# Fitting a minibinder to ZapA

The surface we are looking at belongs to the cell division protein ZapA from an unclassified Rhodobacterales bacterium. It consists of helices and a short loop, with hydrophobic side chains lying among charged ones.

Target sequence: MSQVTIKIGGRSFDVVCQEGEENYLKTAASMLDEEAQKLESAGARITESRMLLMAGLLLADRTAASEEKLSKRNDASYSEAPDSEISKHNSILDTKLKAAELEISNLKSQISNQHISSDKDTDNNQINLETVQLEIDEAKATISFMLNKVKSLV

The starting binder had three helices and 69 residues: SSLAAIISLIRSFARRAPSPRARRRLLILFIFAEDLDERRRAAGDDDDEEEEEAIEATERMLNIMPSSQ

Predicted starting complex, target first:
Amino acid sequence: MSQVTIKIGGRSFDVVCQEGEENYLKTAASMLDEEAQKLESAGARITESRMLLMAGLLLADRTAASEEKLSKRNDASYSEAPDSEISKHNSILDTKLKAAELEISNLKSQISNQHISSDKDTDNNQINLETVQLEIDEAKATISFMLNKVKSLV
Amino acid sequence: SSLAAIISLIRSFARRAPSPRARRRLLILFIFAEDLDERRRAAGDDDDEEEEEAIEATERMLNIMPSSQ
Repeated sequence: MSQVTIKIGGRSFDVVCQEGEENYLKTAASMLDEEAQKLESAGARITESRMLLMAGLLLADRTAASEEKLSKRNDASYSEAPDSEISKHNSILDTKLKAAELEISNLKSQISNQHISSDKDTDNNQINLETVQLEIDEAKATISFMLNKVKSLV
Repeated sequence: SSLAAIISLIRSFARRAPSPRARRRLLILFIFAEDLDERRRAAGDDDDEEEEEAIEATERMLNIMPSSQ
């Protein structure tokens, strides 16, 4: 029996394995550490258990995408996807983008209506409404960026 | 809050995602953002700077996901 230390996301783990299996285990750990390093670059403080969970989910997504790509390559040898399928996909994304923009606008209206009806102190209400408006505008910009990124992922 | 609105929108996009890959990625992003928001709220931290940091981390998390074909 052999003991190997593996490093994932800046954390060390001791694992017992059979002699001759150390490199196999280190290779697997390196794949998980790649995803953990991406997660660390996002800058969030997270616990060890959440770091491992998120790294595992990211690696699973990478594996599923790779398997899908290999499946599409095999299917492509029998048939080619027409441009009409890509155009249909983009239309669906555009519809979802507009729906998301509508949801943001509805939330903004709900917040404005709430503040208008709740207080007679005009100066405080104006300050609160401007602060909420800035937060809504920032959220809309972030969401628009995320929607464009999602469109590129399809 | 702004983070809560973003989390709600991500969940909405995941339900309407056009492909299983897009849905999976949005769900991963949703879990990440929800965990940040839960920690922030559990710590009793209503600071705008901490909320903005969580929003930026969520943006960066989305950016590290590889582009689709």

Every structure here was predicted, and every effect came from comparing modelled interfaces rather than from measurement. Each candidate was made by mutating the template, meaning the best binder so far, and was judged against it.

## L9E/R39D

At the outset, Leu9 in the binder's first helix rested on target Ile143, and Arg39 in its second helix sat near the like charge of target Arg50. The binder with L9E/R39D was predicted to bind about as avidly as the template, which stayed.

Neither new residue kept a steady target contact. Perhaps relief from repulsion offset the lost packing, or perhaps neither position mattered much.

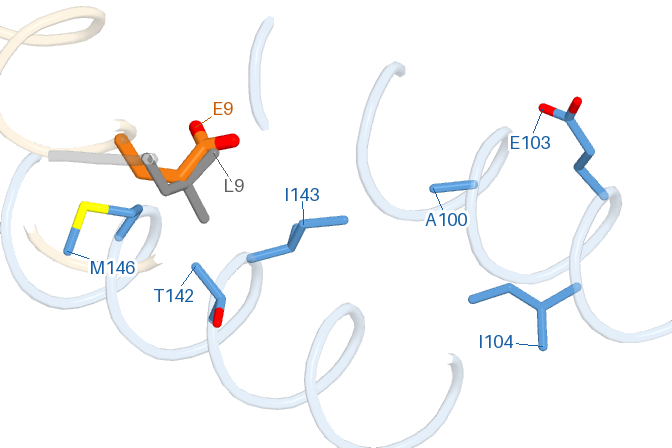
L9E near target Thr142, Ile143 and Met146, with the old side chain gray, the new one orange and target residues blue. Dashes in these pictures mark polar contacts in a single prediction; only those that persist from model to model count as bonds in the text.

## I28L/L36I

This candidate swapped isomers in the second helix, where Ile28 lay against target Leu57 and Leu36 against target Ala44. Checked in silico, I28L/L36I looked like a downgrade and was dropped.

The binder could not be placed reliably, so there were no contacts to explain the loss. Side-chain branching may have mattered at either site.

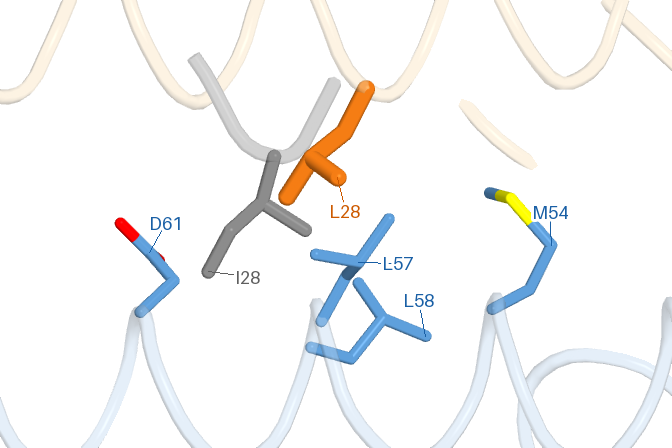
I28L with target Met54, Leu57, Leu58 and Asp61.

## D35F/N63D

Asp35, in the second helix, formed a salt bridge with target Arg50, while Asn63, in the third, only grazed target Lys149. When D35F/N63D was assessed, the modelled binder outperformed the template and replaced it.

Phe35 settled against target Arg50, Leu53 and Met54, and binder Glu38 took over the pairing with Arg50. Asp63 bridged to target Lys149. The ring plausibly covered nonpolar surface that an aspartate could not, although either mutation could have supplied the gain.

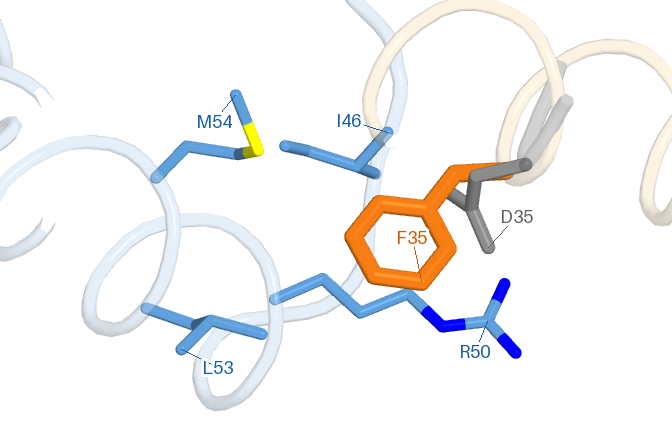
D35F with target Ile46, Arg50, Leu53 and Met54.

## A17Y/D48R

Next came the binder's loops. Ala17 had no steady partner, and Asp48 lay near another acid, target Glu135. If I had to sum up the prediction for A17Y/D48R in a word, it would be neutral. The template stood.

Tyr17 reached target Lys96, Val150 and Val154, while Arg48 made no lasting contact. Notice that added packing and the removal of a like-charge pairing brought no evident benefit.

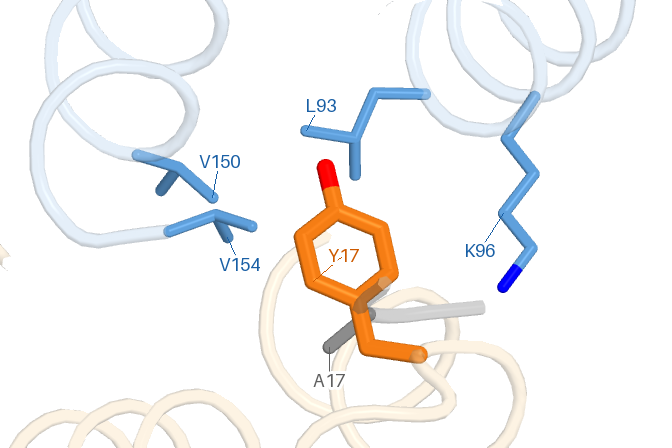
A17Y with target Leu93, Lys96, Val150 and Val154.

## R24I/A57M

Arg24, in the second helix, made a salt bridge to target Asp61. Ala57, in the third, brushed target Ala42 and Gly43. The binder with R24I/A57M was expected to bind far less avidly than the template and was set aside.

Ile24 hardly reached Asp61. Met57 pressed on the target loop at Gly43 and Ala44, and binder Arg39 and Glu50 lost touch with target Arg45. Both the missing bridge and the bulk beside the loop may have hurt.

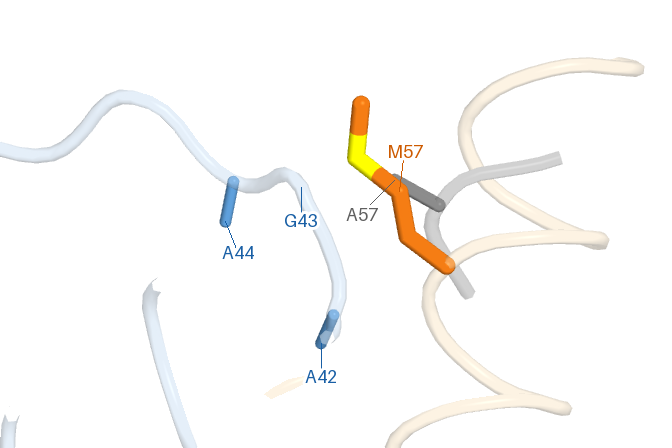
A57M with target Ala42, Gly43 and Ala44.

## R60H/I64K

In the third helix, Arg60 lay on target Ala42 and hydrogen-bonded to its backbone, while Ile64 leaned on target Lys38. Checked computationally, R60H/I64K looked like a wash and was not kept.

Both replacements packed against the same partners, though His60 lacked the hydrogen bond. That bond seemed dispensable, and lysine's hydrocarbon stem could presumably stand in for isoleucine.

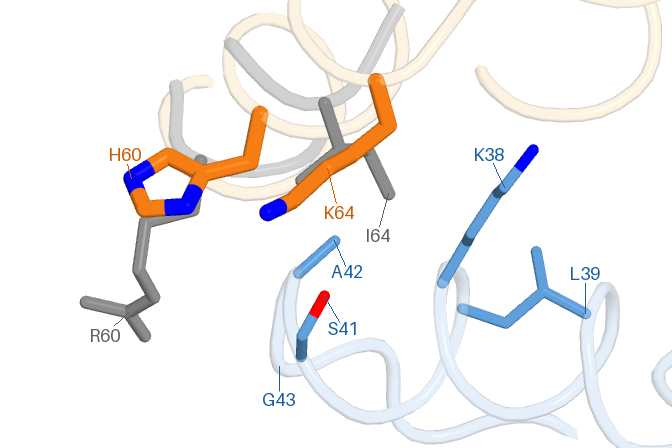
R60H/I64K with target Lys38, Ser41 and Ala42.

## F32A/D63I

Phe32, in the second helix, nestled among target Leu39, Ala44 and Met54, and Asp63 paired with target Lys149. On assessment, the F32A/D63I model underperformed the template, which remained.

Ala32 reached only Met54, and Ile63 skimmed target Phe145 and Lys149. Binder Met61 also left target Leu58. An underfilled hydrophobic patch was a likely cause, though the lost salt bridge may have contributed.

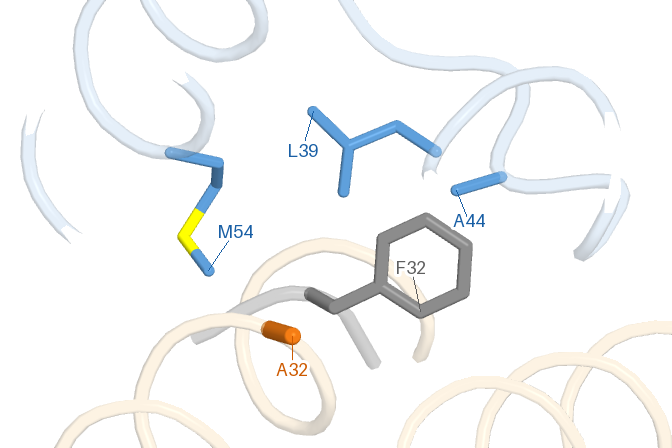
F32A with target Leu39, Ala44 and Met54.

## R24I/L62E

Here Arg24, the partner of target Asp61, changed alongside Leu62, which lay in the third helix against target Met146 and Lys149. In a word, the forecast for R24I/L62E was worse, and the candidate was discarded.

Ile24 again made only glancing contact with Asp61. Glu62 gained a salt bridge to Lys149 but gave up Met146. Apparently the new charge pair could not repay those losses.

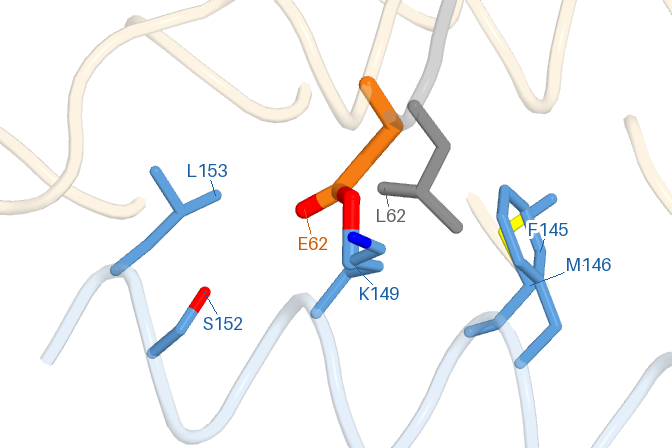
L62E with target Phe145, Met146 and Lys149.

## R24K/E59D

Both of these mutations preserved charge. Arg24 bridged to target Asp61, and Glu59, in the third helix, rested on target Thr142 and Phe145. The binder with R24K/E59D was predicted to bind less avidly, so the template stayed.

Lys24 held no steady contact, Asp59 paired with target Lys149, and the binder shifted. Positive charge alone seemed insufficient at position 24, where arginine's reach and broad guanidinium group may have mattered.

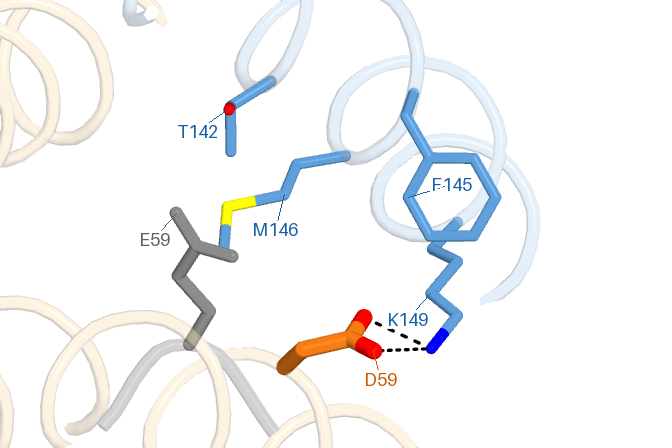
E59D with target Thr142, Phe145 and Lys149.

## R24K/F32M

This candidate changed Arg24, opposite target Asp61, together with Phe32, on target Leu39, Ala44 and Met54. In silico, R24K/F32M looked like a severe downgrade and went no further.

No trustworthy arrangement of the complex emerged. My guess is that a flexible methionine replaced the ring poorly while the nearby salt bridge was also weakened.

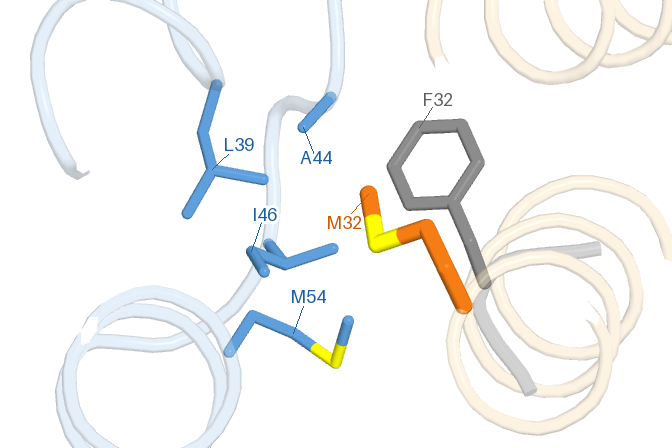
F32M with target Leu39, Ala44, Ile46 and Met54.

## A57S/P66R

Both sites lay in the third helix and touched the target lightly, Ala57 at Ala42 and Gly43, and Pro66 at Leu153. When A57S/P66R was assessed, the modelled binder far outperformed the template and took its place.

Ser57 hydrogen-bonded to the backbone of target Ala42 and Gly43. Arg66 lay against target Lys149, despite their like charges, and hydrogen-bonded to target Ser152. The binder shifted, bringing its Met61 and Ile64 onto Ala42. A small hydroxyl group plausibly suited the exposed backbone, but the mutations were not tested separately.

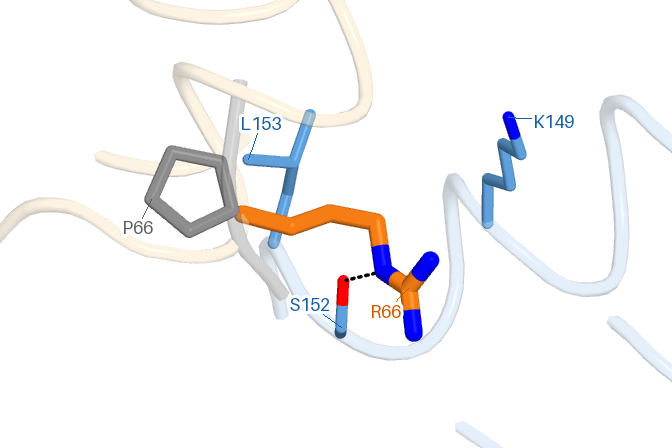
P66R with target Lys149, Ser152 and Leu153.

## S2Q/S12R

Back in the first helix, neither Ser2 nor Ser12 had a regular target partner. My one word for the computed effect of S2Q/S12R would be neutral, and the template was unchanged.

Gln2 reached target Ala139, while Arg12 stayed unengaged. Both positions were probably peripheral.

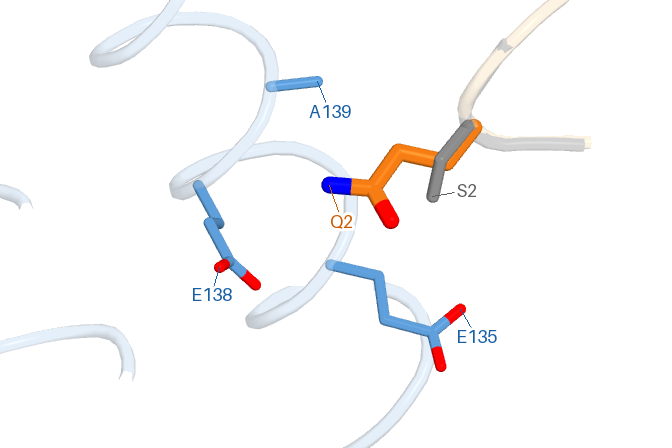
S2Q with target Glu135, Glu138 and Ala139, the old binder overlaid on the new pose.

## F32M/F35E/T58Y

Phe32 covered target Leu39, Ala44 and Met54, and Phe35 covered target Arg50, Leu53 and Met54. Thr58, in the third helix, had no steady contact by now. The binder with F32M/F35E/T58Y was expected to bind far less avidly than the template and was rejected.

Its placement was too uncertain to read contacts from. Removing both rings around Met54, and putting a charge there, could have disrupted the hydrophobic center, though Tyr58 might also have interfered.

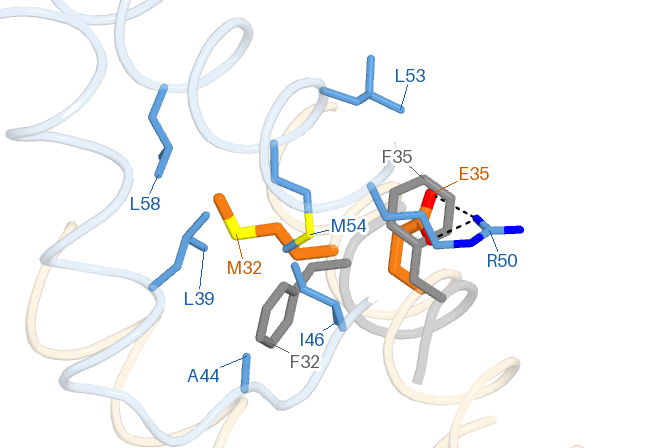
F35E/F32M with target Leu39, Arg50, Leu53 and Met54.

## F13R/P18S

Phe13, in the first helix, touched target Leu93, Leu147 and Val150, and Pro18, in the following loop, touched target Val154. Checked in silico, F13R/P18S looked like a wash, leaving the template in place.

Arg13 kept only Val150, and Ser18 grazed target Ile86 and Asn90. Either the lost packing mattered little, or gains elsewhere, such as a bridge from binder Glu59 to target Lys149, compensated.

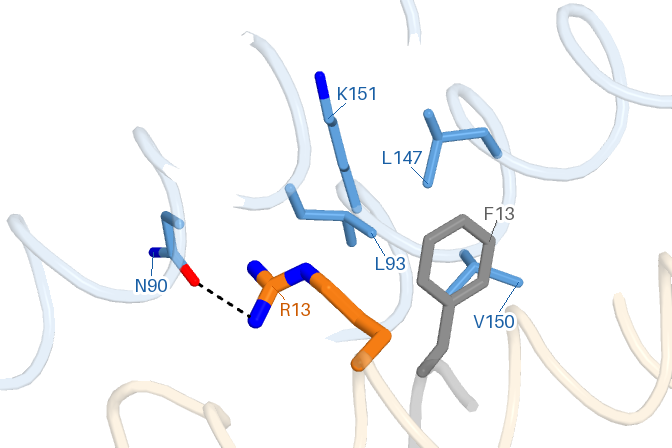
F13R with target Leu93, Leu147 and Val150.

## R21D/F32W/E50D

Arg21, in the second helix, bridged to target Asp61 and touched target Ala65. Phe32 sat on target Leu39, Ala44 and Met54, and Glu50, in the third helix, paired with target Arg45. Once assessed, the R21D/F32W/E50D model underperformed the template and was dropped.

Trp32 added target Ala42 and Ile46, but neither aspartate kept its predecessor's salt bridge, and the binder moved. Lost charge pairing or an oversized ring could have outweighed the wider contact.

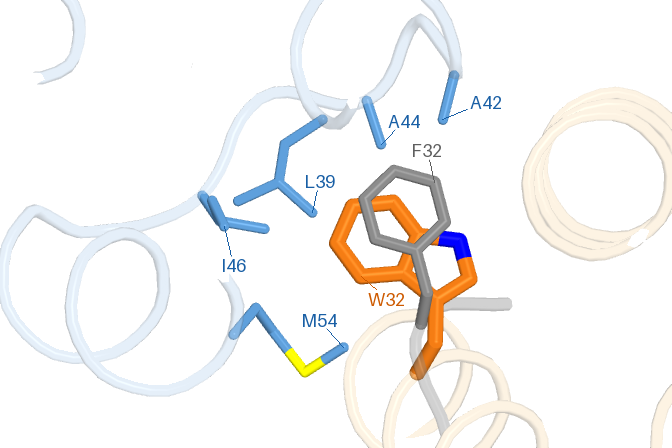
F32W with target Leu39, Ala42, Ala44, Ile46 and Met54.

## L26I/R60Y

Leu26, in the second helix, lay against target Val150 and Leu153, while Arg60 hydrogen-bonded to the backbone of target Ala42. Summed up in a word, the prediction for L26I/R60Y was worse. The template stood.

Ile26 scarcely reached those partners. Tyr60 covered target Ser41 and Ala42, which binder Ile64 vacated. Since histidine had been tolerated without the hydrogen bond, tyrosine's bulk or looser packing at position 26 seemed the likelier cause.

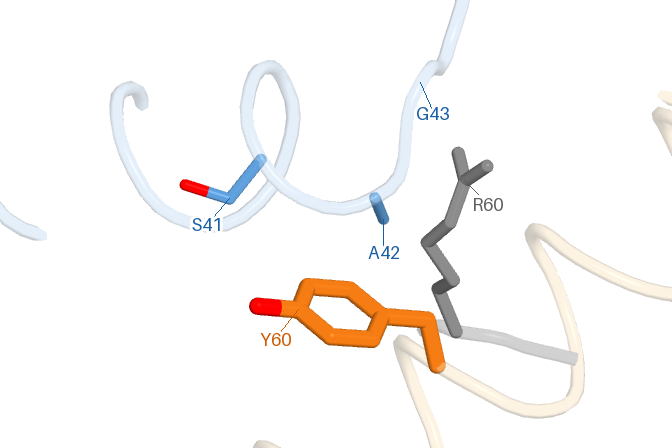
R60Y with target Ser41, Ala42 and Gly43.

## R25L/F32L/D63G

Arg25, in the second helix, bridged to target Asp61, and Asp63 to target Lys149. Phe32 still rested on target Leu39, Ala44 and Met54. The binder with R25L/F32L/D63G was predicted to bind more avidly, and it became the template.

Leu25 stayed against Asp61, Gly63 made no steady contact, and Leu32 touched target Leu39, Ile46 and Met54. Binder Ile28 gained target Leu58, and binder Met61 gained target Lys38. A better hydrophobic fit may have outweighed the lost bridges, though no single mutation could claim the credit.

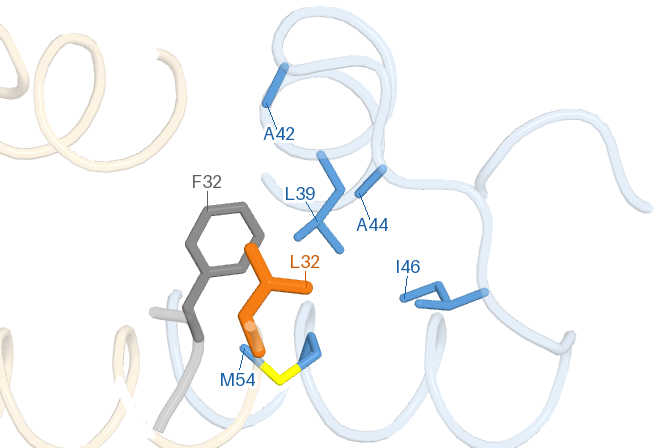
F32L with target Leu39, Ala44, Ile46 and Met54.

## The resulting binder

That candidate was the best overall, carrying R25L/F32L/D35F/A57S/N63G/P66R relative to the start. It was predicted to be far better than the starting binder, with a confidently modelled interface.

Final sequence: SSLAAIISLIRSFARRAPSPRARRLLLILFILAEFLDERRRAAGDDDDEEEEEAIESTERMLGIMRSSQ

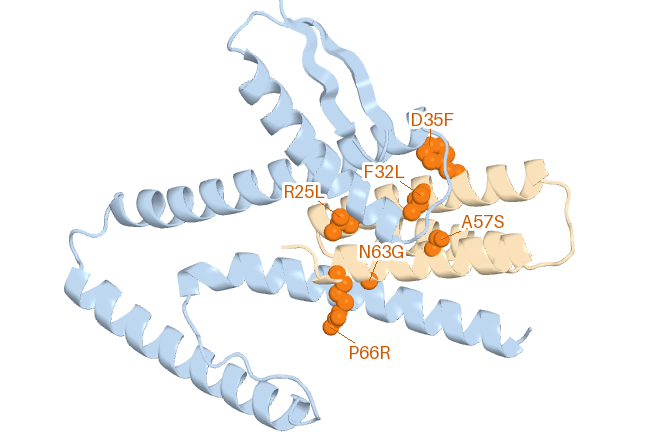
The final complex, with the target pale blue, the binder pale orange and side chains that differ from the start as orange spheres.

So what does ZapA want from a binder? The predictions favored a hydrophobic face on the second helix: Ile28 on target Leu57 and Leu58, leucine or phenylalanine at position 32 on target Leu39 and Met54, and Phe35 on target Arg50, Leu53 and Met54. Complementary charges flanked that face, with binder Arg21 and Arg24 meeting target Asp61, and binder Glu38 meeting target Arg50.

In the third helix, they favored a small hydrogen-bonding serine at position 57 beside the target loop, introduced together with Arg66, while Met61 and Ile64 packed around target Lys38 and Ala42. Contacts with the target's C-terminal helix were less settled: binder Arg66 ended up paired with target Asp137, having earlier met Ser152.

Because mutations always came in groups, the warnings are inferences. The predictions disfavored every candidate that replaced Arg24, even with lysine, and those with alanine, methionine or tryptophan at position 32. They also argued for caution with an acid at position 35, with leucine and isoleucine swaps along the second helix, and with bulky residues such as Met57 or Tyr60 beside the target loop.